Interviewer: A methionine offers its flexible, oily side chain from a helix in this site. It belongs to our target, an anti-sigma factor antagonist from the PVC group of bacteria, or possibly one domain of it.

The target sequence: MKIEVRNESGVAIIKPDGRMDFNALSEFTGALNRSIQEGANKILIDFSSLEYMSSAGIRALMEGMKRLEPRHGVMAFCDLHPQIKELFEVVQLNKIFPIYSSEFEALDALMS

The starting minibinder, 63 residues long: MSILEELEERLERIKKILSGSIEYLIRYRRKRGKDDGEVWDRVMEILDELIDVYEEIIELKRQ

Folding the sequences together gives this model.
Amino acid sequence: MKIEVRNESGVAIIKPDGRMDFNALSEFTGALNRSIQEGANKILIDFSSLEYMSSAGIRALMEGMKRLEPRHGVMAFCDLHPQIKELFEVVQLNKIFPIYSSEFEALDALMS
Amino acid sequence: MSILEELEERLERIKKILSGSIEYLIRYRRKRGKDDGEVWDRVMEILDELIDVYEEIIELKRQ
Repeated sequence: MKIEVRNESGVAIIKPDGRMDFNALSEFTGALNRSIQEGANKILIDFSSLEYMSSAGIRALMEGMKRLEPRHGVMAFCDLHPQIKELFEVVQLNKIFPIYSSEFEALDALMS
Repeated sequence: MSILEELEERLERIKKILSGSIEYLIRYRRKRGKDDGEVWDRVMEILDELIDVYEEIIELKRQ
């Protein structure tokens, strides 16, 4: 599996691409933590190629936001597949995290 | 009341508790501007319970 990490207009974009198994989730979590540790304050996670997320994935996202909060960082998401969107709504992460339908919409909001 | 109905009612109660805790987290961040690790830990504990109940409901519906 590939994890694309790039920067656009001050936003760190993390996009897992490929098949996600247990090891792939660990690699994604590592990439997220490294971006935060390296000082990223605006993080966009593009889930367009993510088909499955476990409770461990939810924990990793919450721990990441906990690390961003003291420096007023932002974690946002885009392109959630329907079952992941439903999970986010059940656990009410949509109240904590901005969720956008596309990278373009997300970048537009995060740059303002 | 069936086990499924009991779990669904419990899920709704936990969702309400989580909603209140998230609102407190957001308000606390705005008003205090300090480390709120205890509030985050409380929210994560409620999330764990919610996910456990949600997964149990899903498993029962597959039977």

Designer: Every structure and every shift in binding here is computed, with no measurement to confirm it. Each round alters the parent, the best design so far. Changes are to the binder, and the partners we name are the target's.

Interviewer: Asp36, on the binder's second helix, sits near the like-charged Glu69. Does the D36Y variant hold on more tightly?

Designer: The prediction says yes, so it becomes the parent. Tyr36 lies against Glu69 and hydrogen-bonds to it, probably replacing repulsion with attraction.

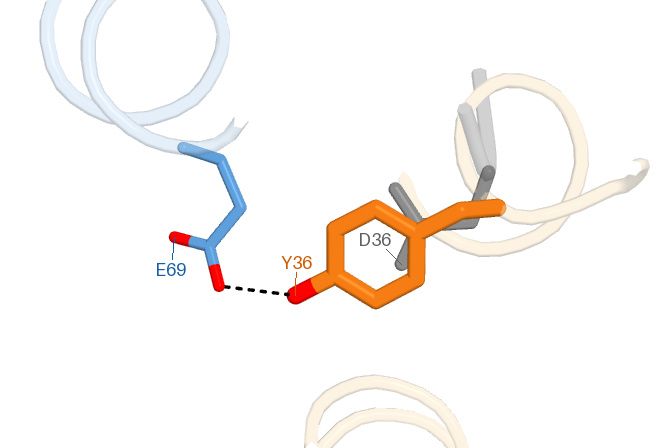
D36Y beside Glu69, with the old side chain gray, the new one orange and target residues blue. Each close-up shows one of several predicted models, with close polar atoms joined by dashes; the description keeps to bonds found in a majority of the models.

Interviewer: Lys15, on the first helix, has a backbone hydrogen bond with Gln92. What happens to binding with K15R?

Designer: Predicted binding improves, and we keep it. Arg15 retains that bond and adds others to the backbone of Glu89 and Val90, which likely suit arginine's broad, donor-rich tip.

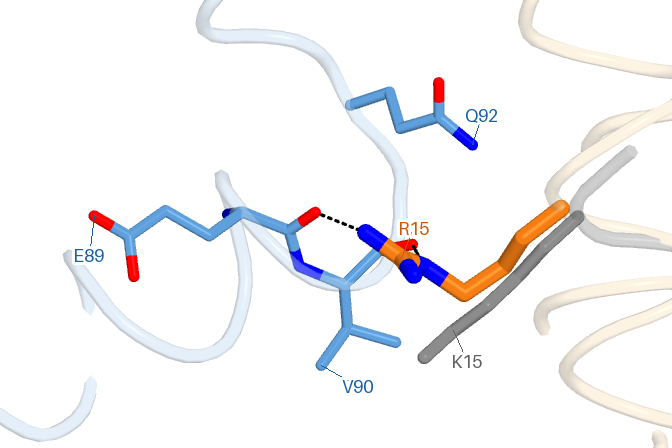
K15R with Glu89, Val90 and Gln92.

Interviewer: On the second helix, Trp40 covers Met62, Met65 and Lys66, while Asp48 pairs with Arg59. How would W40N+D48H change engagement?

Designer: It weakens in the model, so the parent stays. Asn40 only grazes Glu69, while His48 hydrogen-bonds to Arg59 and touches Met62. Losing either the ring's coverage or Asp48's charge could be responsible.

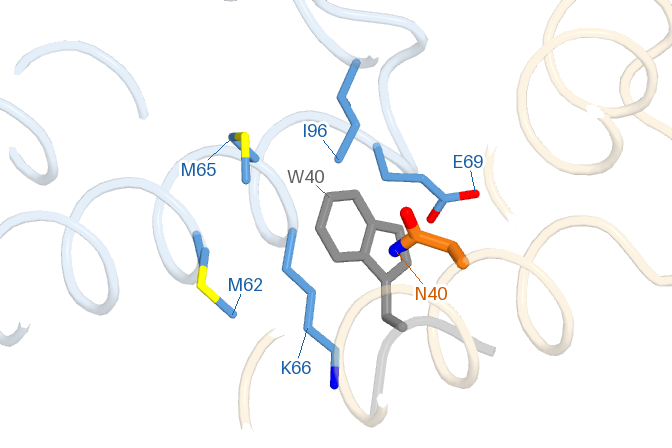
W40N with Met62, Met65, Lys66 and Glu69.

Interviewer: Ile22, on the first helix, touches Gln92 and Ile96, and Leu47, on the second, touches Val91. Does I22T+L47M grip harder?

Designer: Seemingly not; its predicted grip loosens. Thr22 keeps only Ile96, and Met47 shifts to Met62 and Leu93. Either shift might worsen the fit.

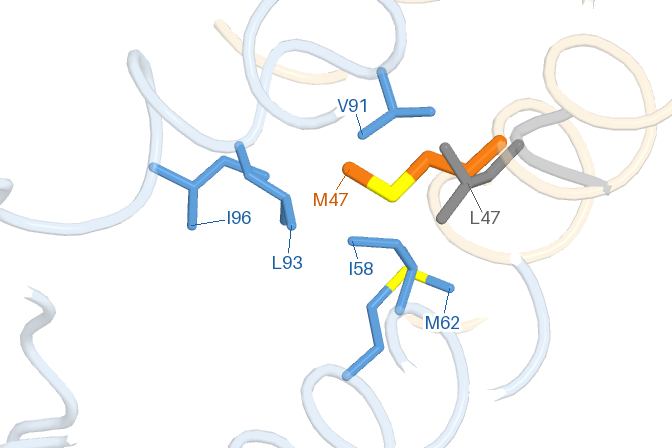
L47M with Met62, Val91 and Leu93.

Interviewer: Arg15 bonds with Glu89, Val90 and Gln92. What if we go with R15Y?

Designer: Predicted binding gets far weaker, and no reliable bound arrangement emerges. Presumably a rigid ring cannot reproduce arginine's reach and hydrogen bonding.

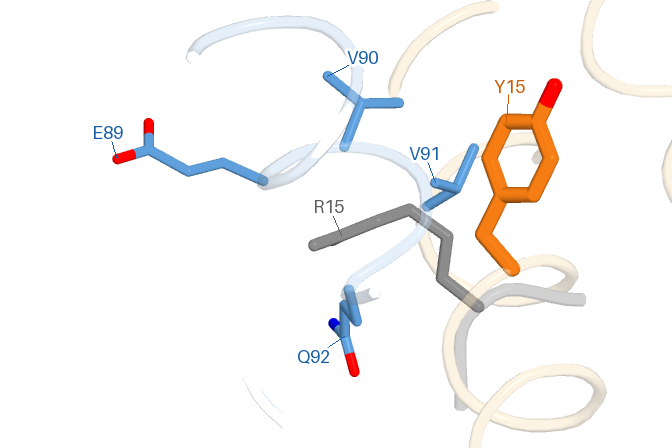
R15Y with Glu89, Val90 and Gln92.

Interviewer: Ser19, on the first helix, hydrogen-bonds to Lys95, and Tyr36 to Glu69. How would S19N+Y36D affect engagement?

Designer: The model weakens it. Asn19 still bonds to Lys95, but Asp36 finds no lasting partner. Undoing the earlier gain plausibly hurts, though Asn19 may too.

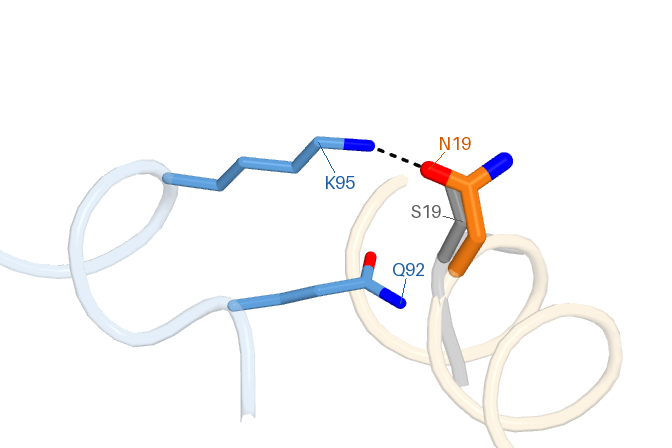
S19N with Gln92 and Lys95, from the paired change.

Interviewer: Take Ser19, bonded to Lys95, on its own. Does S19N hold more tightly?

Designer: Its computed grip loosens, so asparagine costs something by itself. The Lys95 bond survives, and contacts elsewhere come and go without clearly explaining the result.

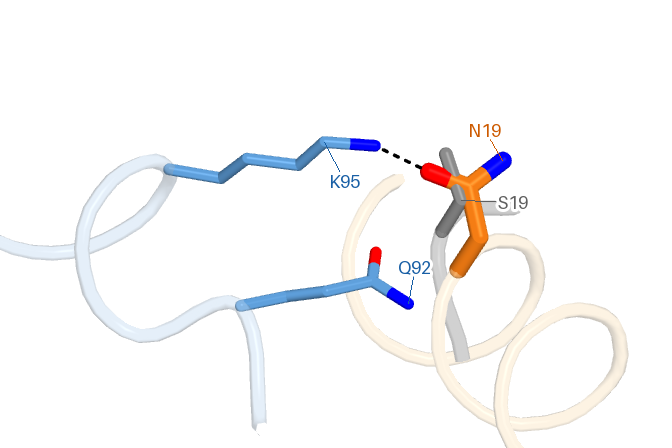
S19N with Gln92 and Lys95.

Interviewer: Asp48 pairs with Arg59, and Leu50, on the same helix, rests on Val91. What happens with D48Y+L50F?

Designer: Predicted binding is roughly unchanged, and the parent stays. Tyr48 lies against Arg59 and Phe50 covers Val90 and Val91, but the binder's Arg15 loses its hydrogen bonds. Added packing may offset lost polar contacts.

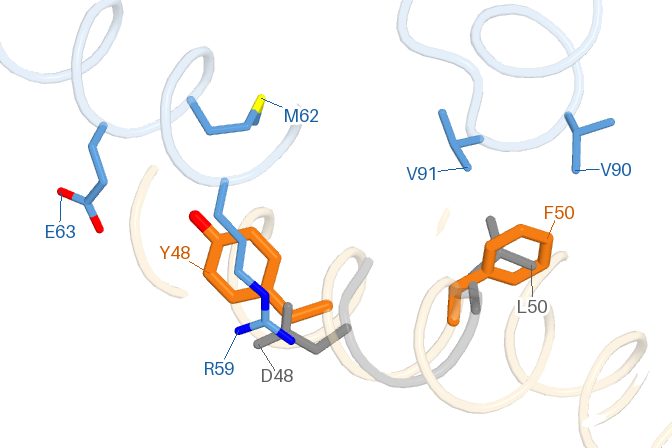
D48Y+L50F with Arg59, Val90 and Val91.

Interviewer: Leu47 touches Val91, and Glu55, farther along the helix, hydrogen-bonds to the target's Ser55. How would L47Q+E55Y change engagement?

Designer: It strengthens in the model, giving a new parent. Gln47 touches Met62 and Val91 and bonds to Val91's backbone. Tyr55 meets Tyr52 and bonds to Met53's backbone. Both combine packing with a hydrogen bond, so either could be helping.

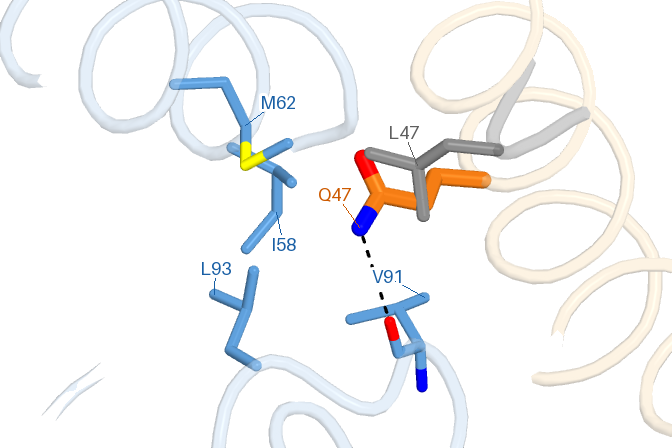
L47Q with Met62 and Val91.

Interviewer: Ile51, on the second helix, nestles against Ser55, Ile58 and Val91. Does I51W hold more tightly?

Designer: Its predicted grip is far looser, with no trustworthy placement on the target. Tryptophan is probably too bulky for that space.

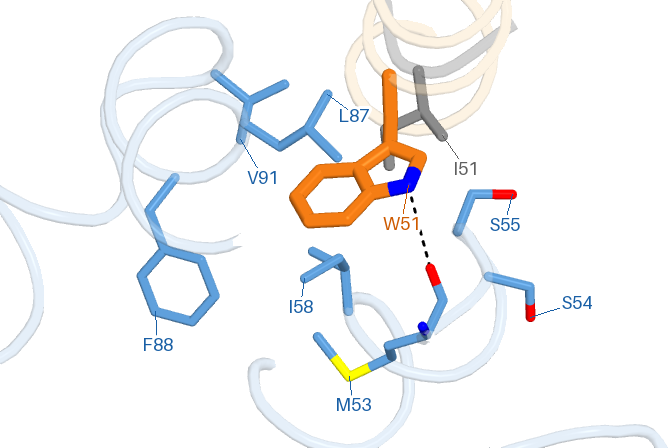
I51W with Ser55, Ile58 and Val91.

Interviewer: Leu50 now rests on Val90 and Val91. What happens to binding with L50Y?

Designer: It is predicted to weaken. Tyr50 keeps only Val90, and the binder's Arg15 loses its hydrogen bonds. Phe50 accompanied that same loss without an overall penalty, so the missing Val91 contact or the hydroxyl may matter, though that variant also carried D48Y.

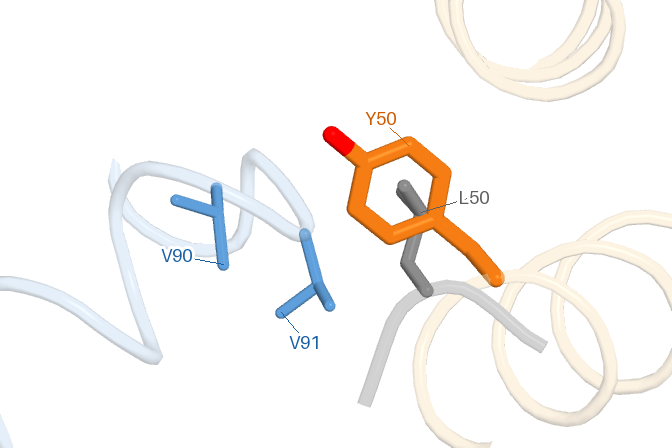
L50Y with Val90 and Val91.

Interviewer: Arg32, in the binder's loop, forms a salt bridge and other contacts with Glu69. Met44, on the second helix, touches Arg59, Met62 and Glu63. How would R32A+M44Q change engagement?

Designer: Computed engagement stays about level, so neither is kept. Ala32 has no regular partner, while Gln44 retains Arg59 and Met62 and hydrogen-bonds to Glu63. Both changes may be tolerated, or they may cancel.

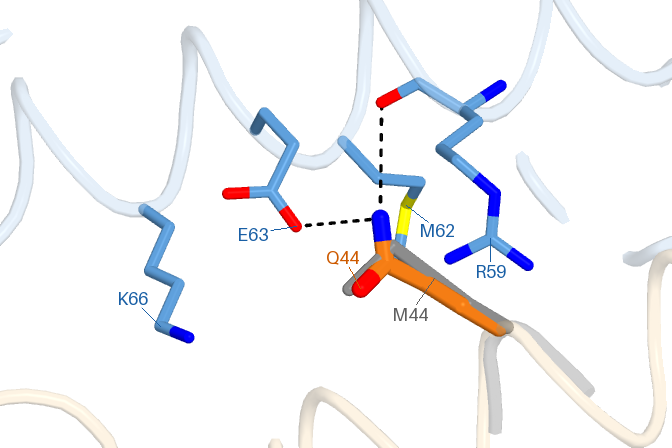
M44Q with Arg59, Met62 and Glu63.

Interviewer: Ser19 now bonds to Gln92, and Ile22 touches Gln92, Lys95 and Ile96. Does S19L+I22F grip harder?

Designer: The modelled grip loosens. Leu19 merely brushes Gln92 and Lys95, while Phe22 reaches Met62, Gln92 and Ile96. The lost hydrogen bond or the extra bulk could be the cause.

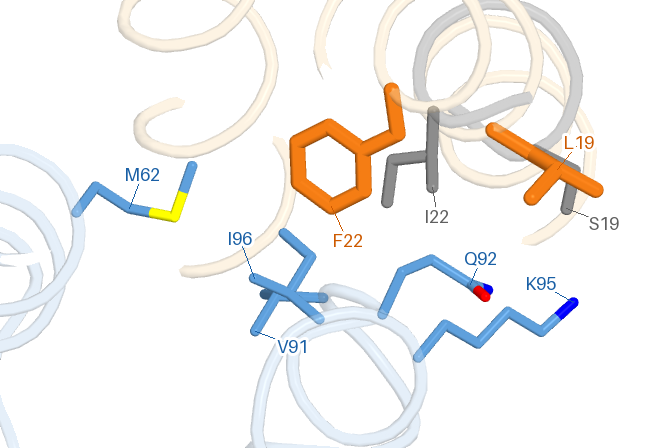
S19L+I22F with Met62, Gln92, Lys95 and Ile96.

Interviewer: Ile22 has those same partners, and Leu50 has Val90 and Val91. What happens with I22V+L50Q?

Designer: Predicted binding gets weaker. Val22 reaches only Ile96, while Gln50 keeps both valines and bonds to Val90's backbone. Thinner packing at 22 or added polarity at 50 might explain it.

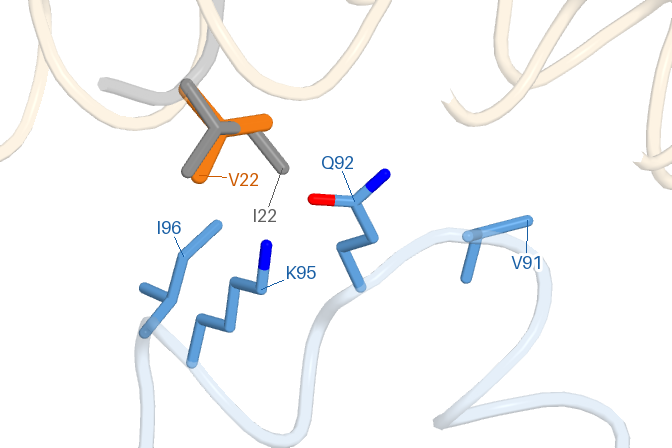
I22V with Gln92, Lys95 and Ile96.

Interviewer: Trp40 covers Met62, Met65 and Lys66 and bonds to Met62's backbone. Its neighbor Asp41 pairs with Lys66. How would W40H+D41E change engagement?

Designer: The model strengthens it, and this becomes the parent. His40 keeps the backbone bond and touches Met62, Glu63 and Lys66. Glu41 pairs with Arg59, despite lying near the like-charged Glu63. A compact ring or a longer acid may fit better, but we can't separate them.

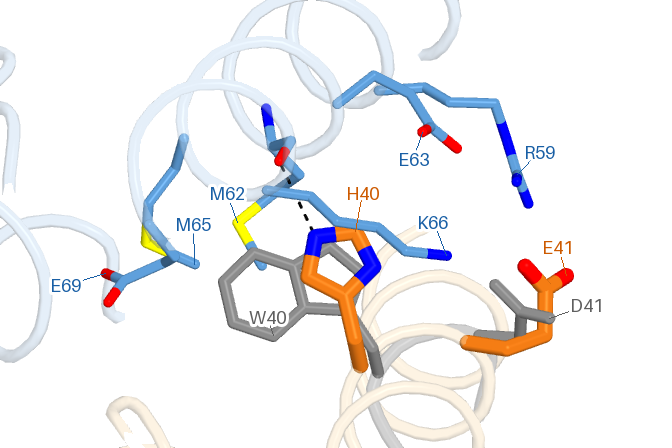
W40H+D41E with Arg59, Met62, Glu63 and Lys66.

Interviewer: Ile22 touches Gln92 and Ile96, and Arg29, in the loop, forms a salt bridge with Glu69. Does I22L+R29L hold more tightly?

Designer: Its predicted grip loosens sharply. Leu22 loses Ile96, Leu29 hardly reaches Glu69, and the binder's His40 loses its bond to Met62. Both the altered branching and the missing charge are plausible causes.

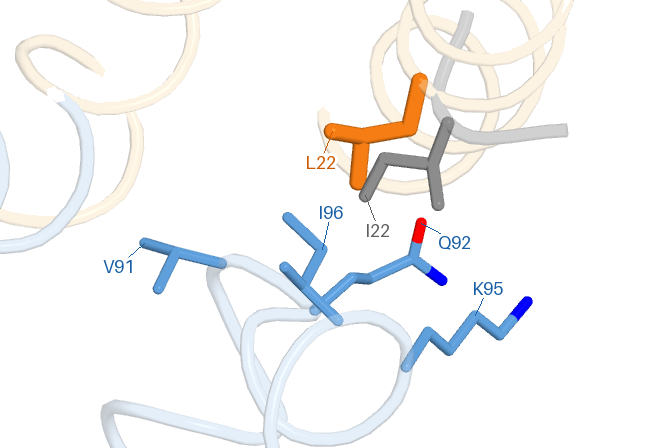
I22L with Gln92 and Ile96.

Interviewer: Which design comes out best?

Designer: The one carrying K15R+D36Y+W40H+D41E+L47Q+E55Y. Its predicted binding is far better than the start's, with a confidently modelled interface.

Its sequence: MSILEELEERLERIRKILSGSIEYLIRYRRKRGKDYGEVHERVMEIQDELIDVYYEIIELKRQ

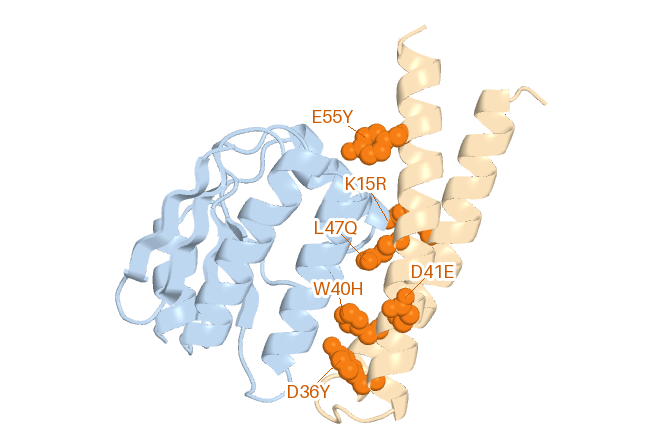
The final complex, with the target pale blue, the binder pale orange and side chains that differ from the start as orange spheres.

Interviewer: What does this target want from a binder?

Designer: The predictions favor a snug hydrophobic center, with the binder's Leu18, Leu50 and Ile51 against Val91, Ile22 against Ile96, and Met44 against Met62. Every variant replacing Ile22 fares worse, though always alongside another change.

Around that center, they favor side chains that bond to the target's backbone: Arg15 at Glu89 and Val90 and, on evidence from paired changes, His40 at Met62, Gln47 at Val91 and Tyr55 at Met53. Small, polar Ser19 suits Lys95. Glu69 is met by Arg29 and Tyr36, and Arg59 by acids at 41 and 48.

They argue against an acid at binder position 36, asparagine at 19, tyrosine at 50 and, above all, tyrosine at 15 or tryptophan at 51.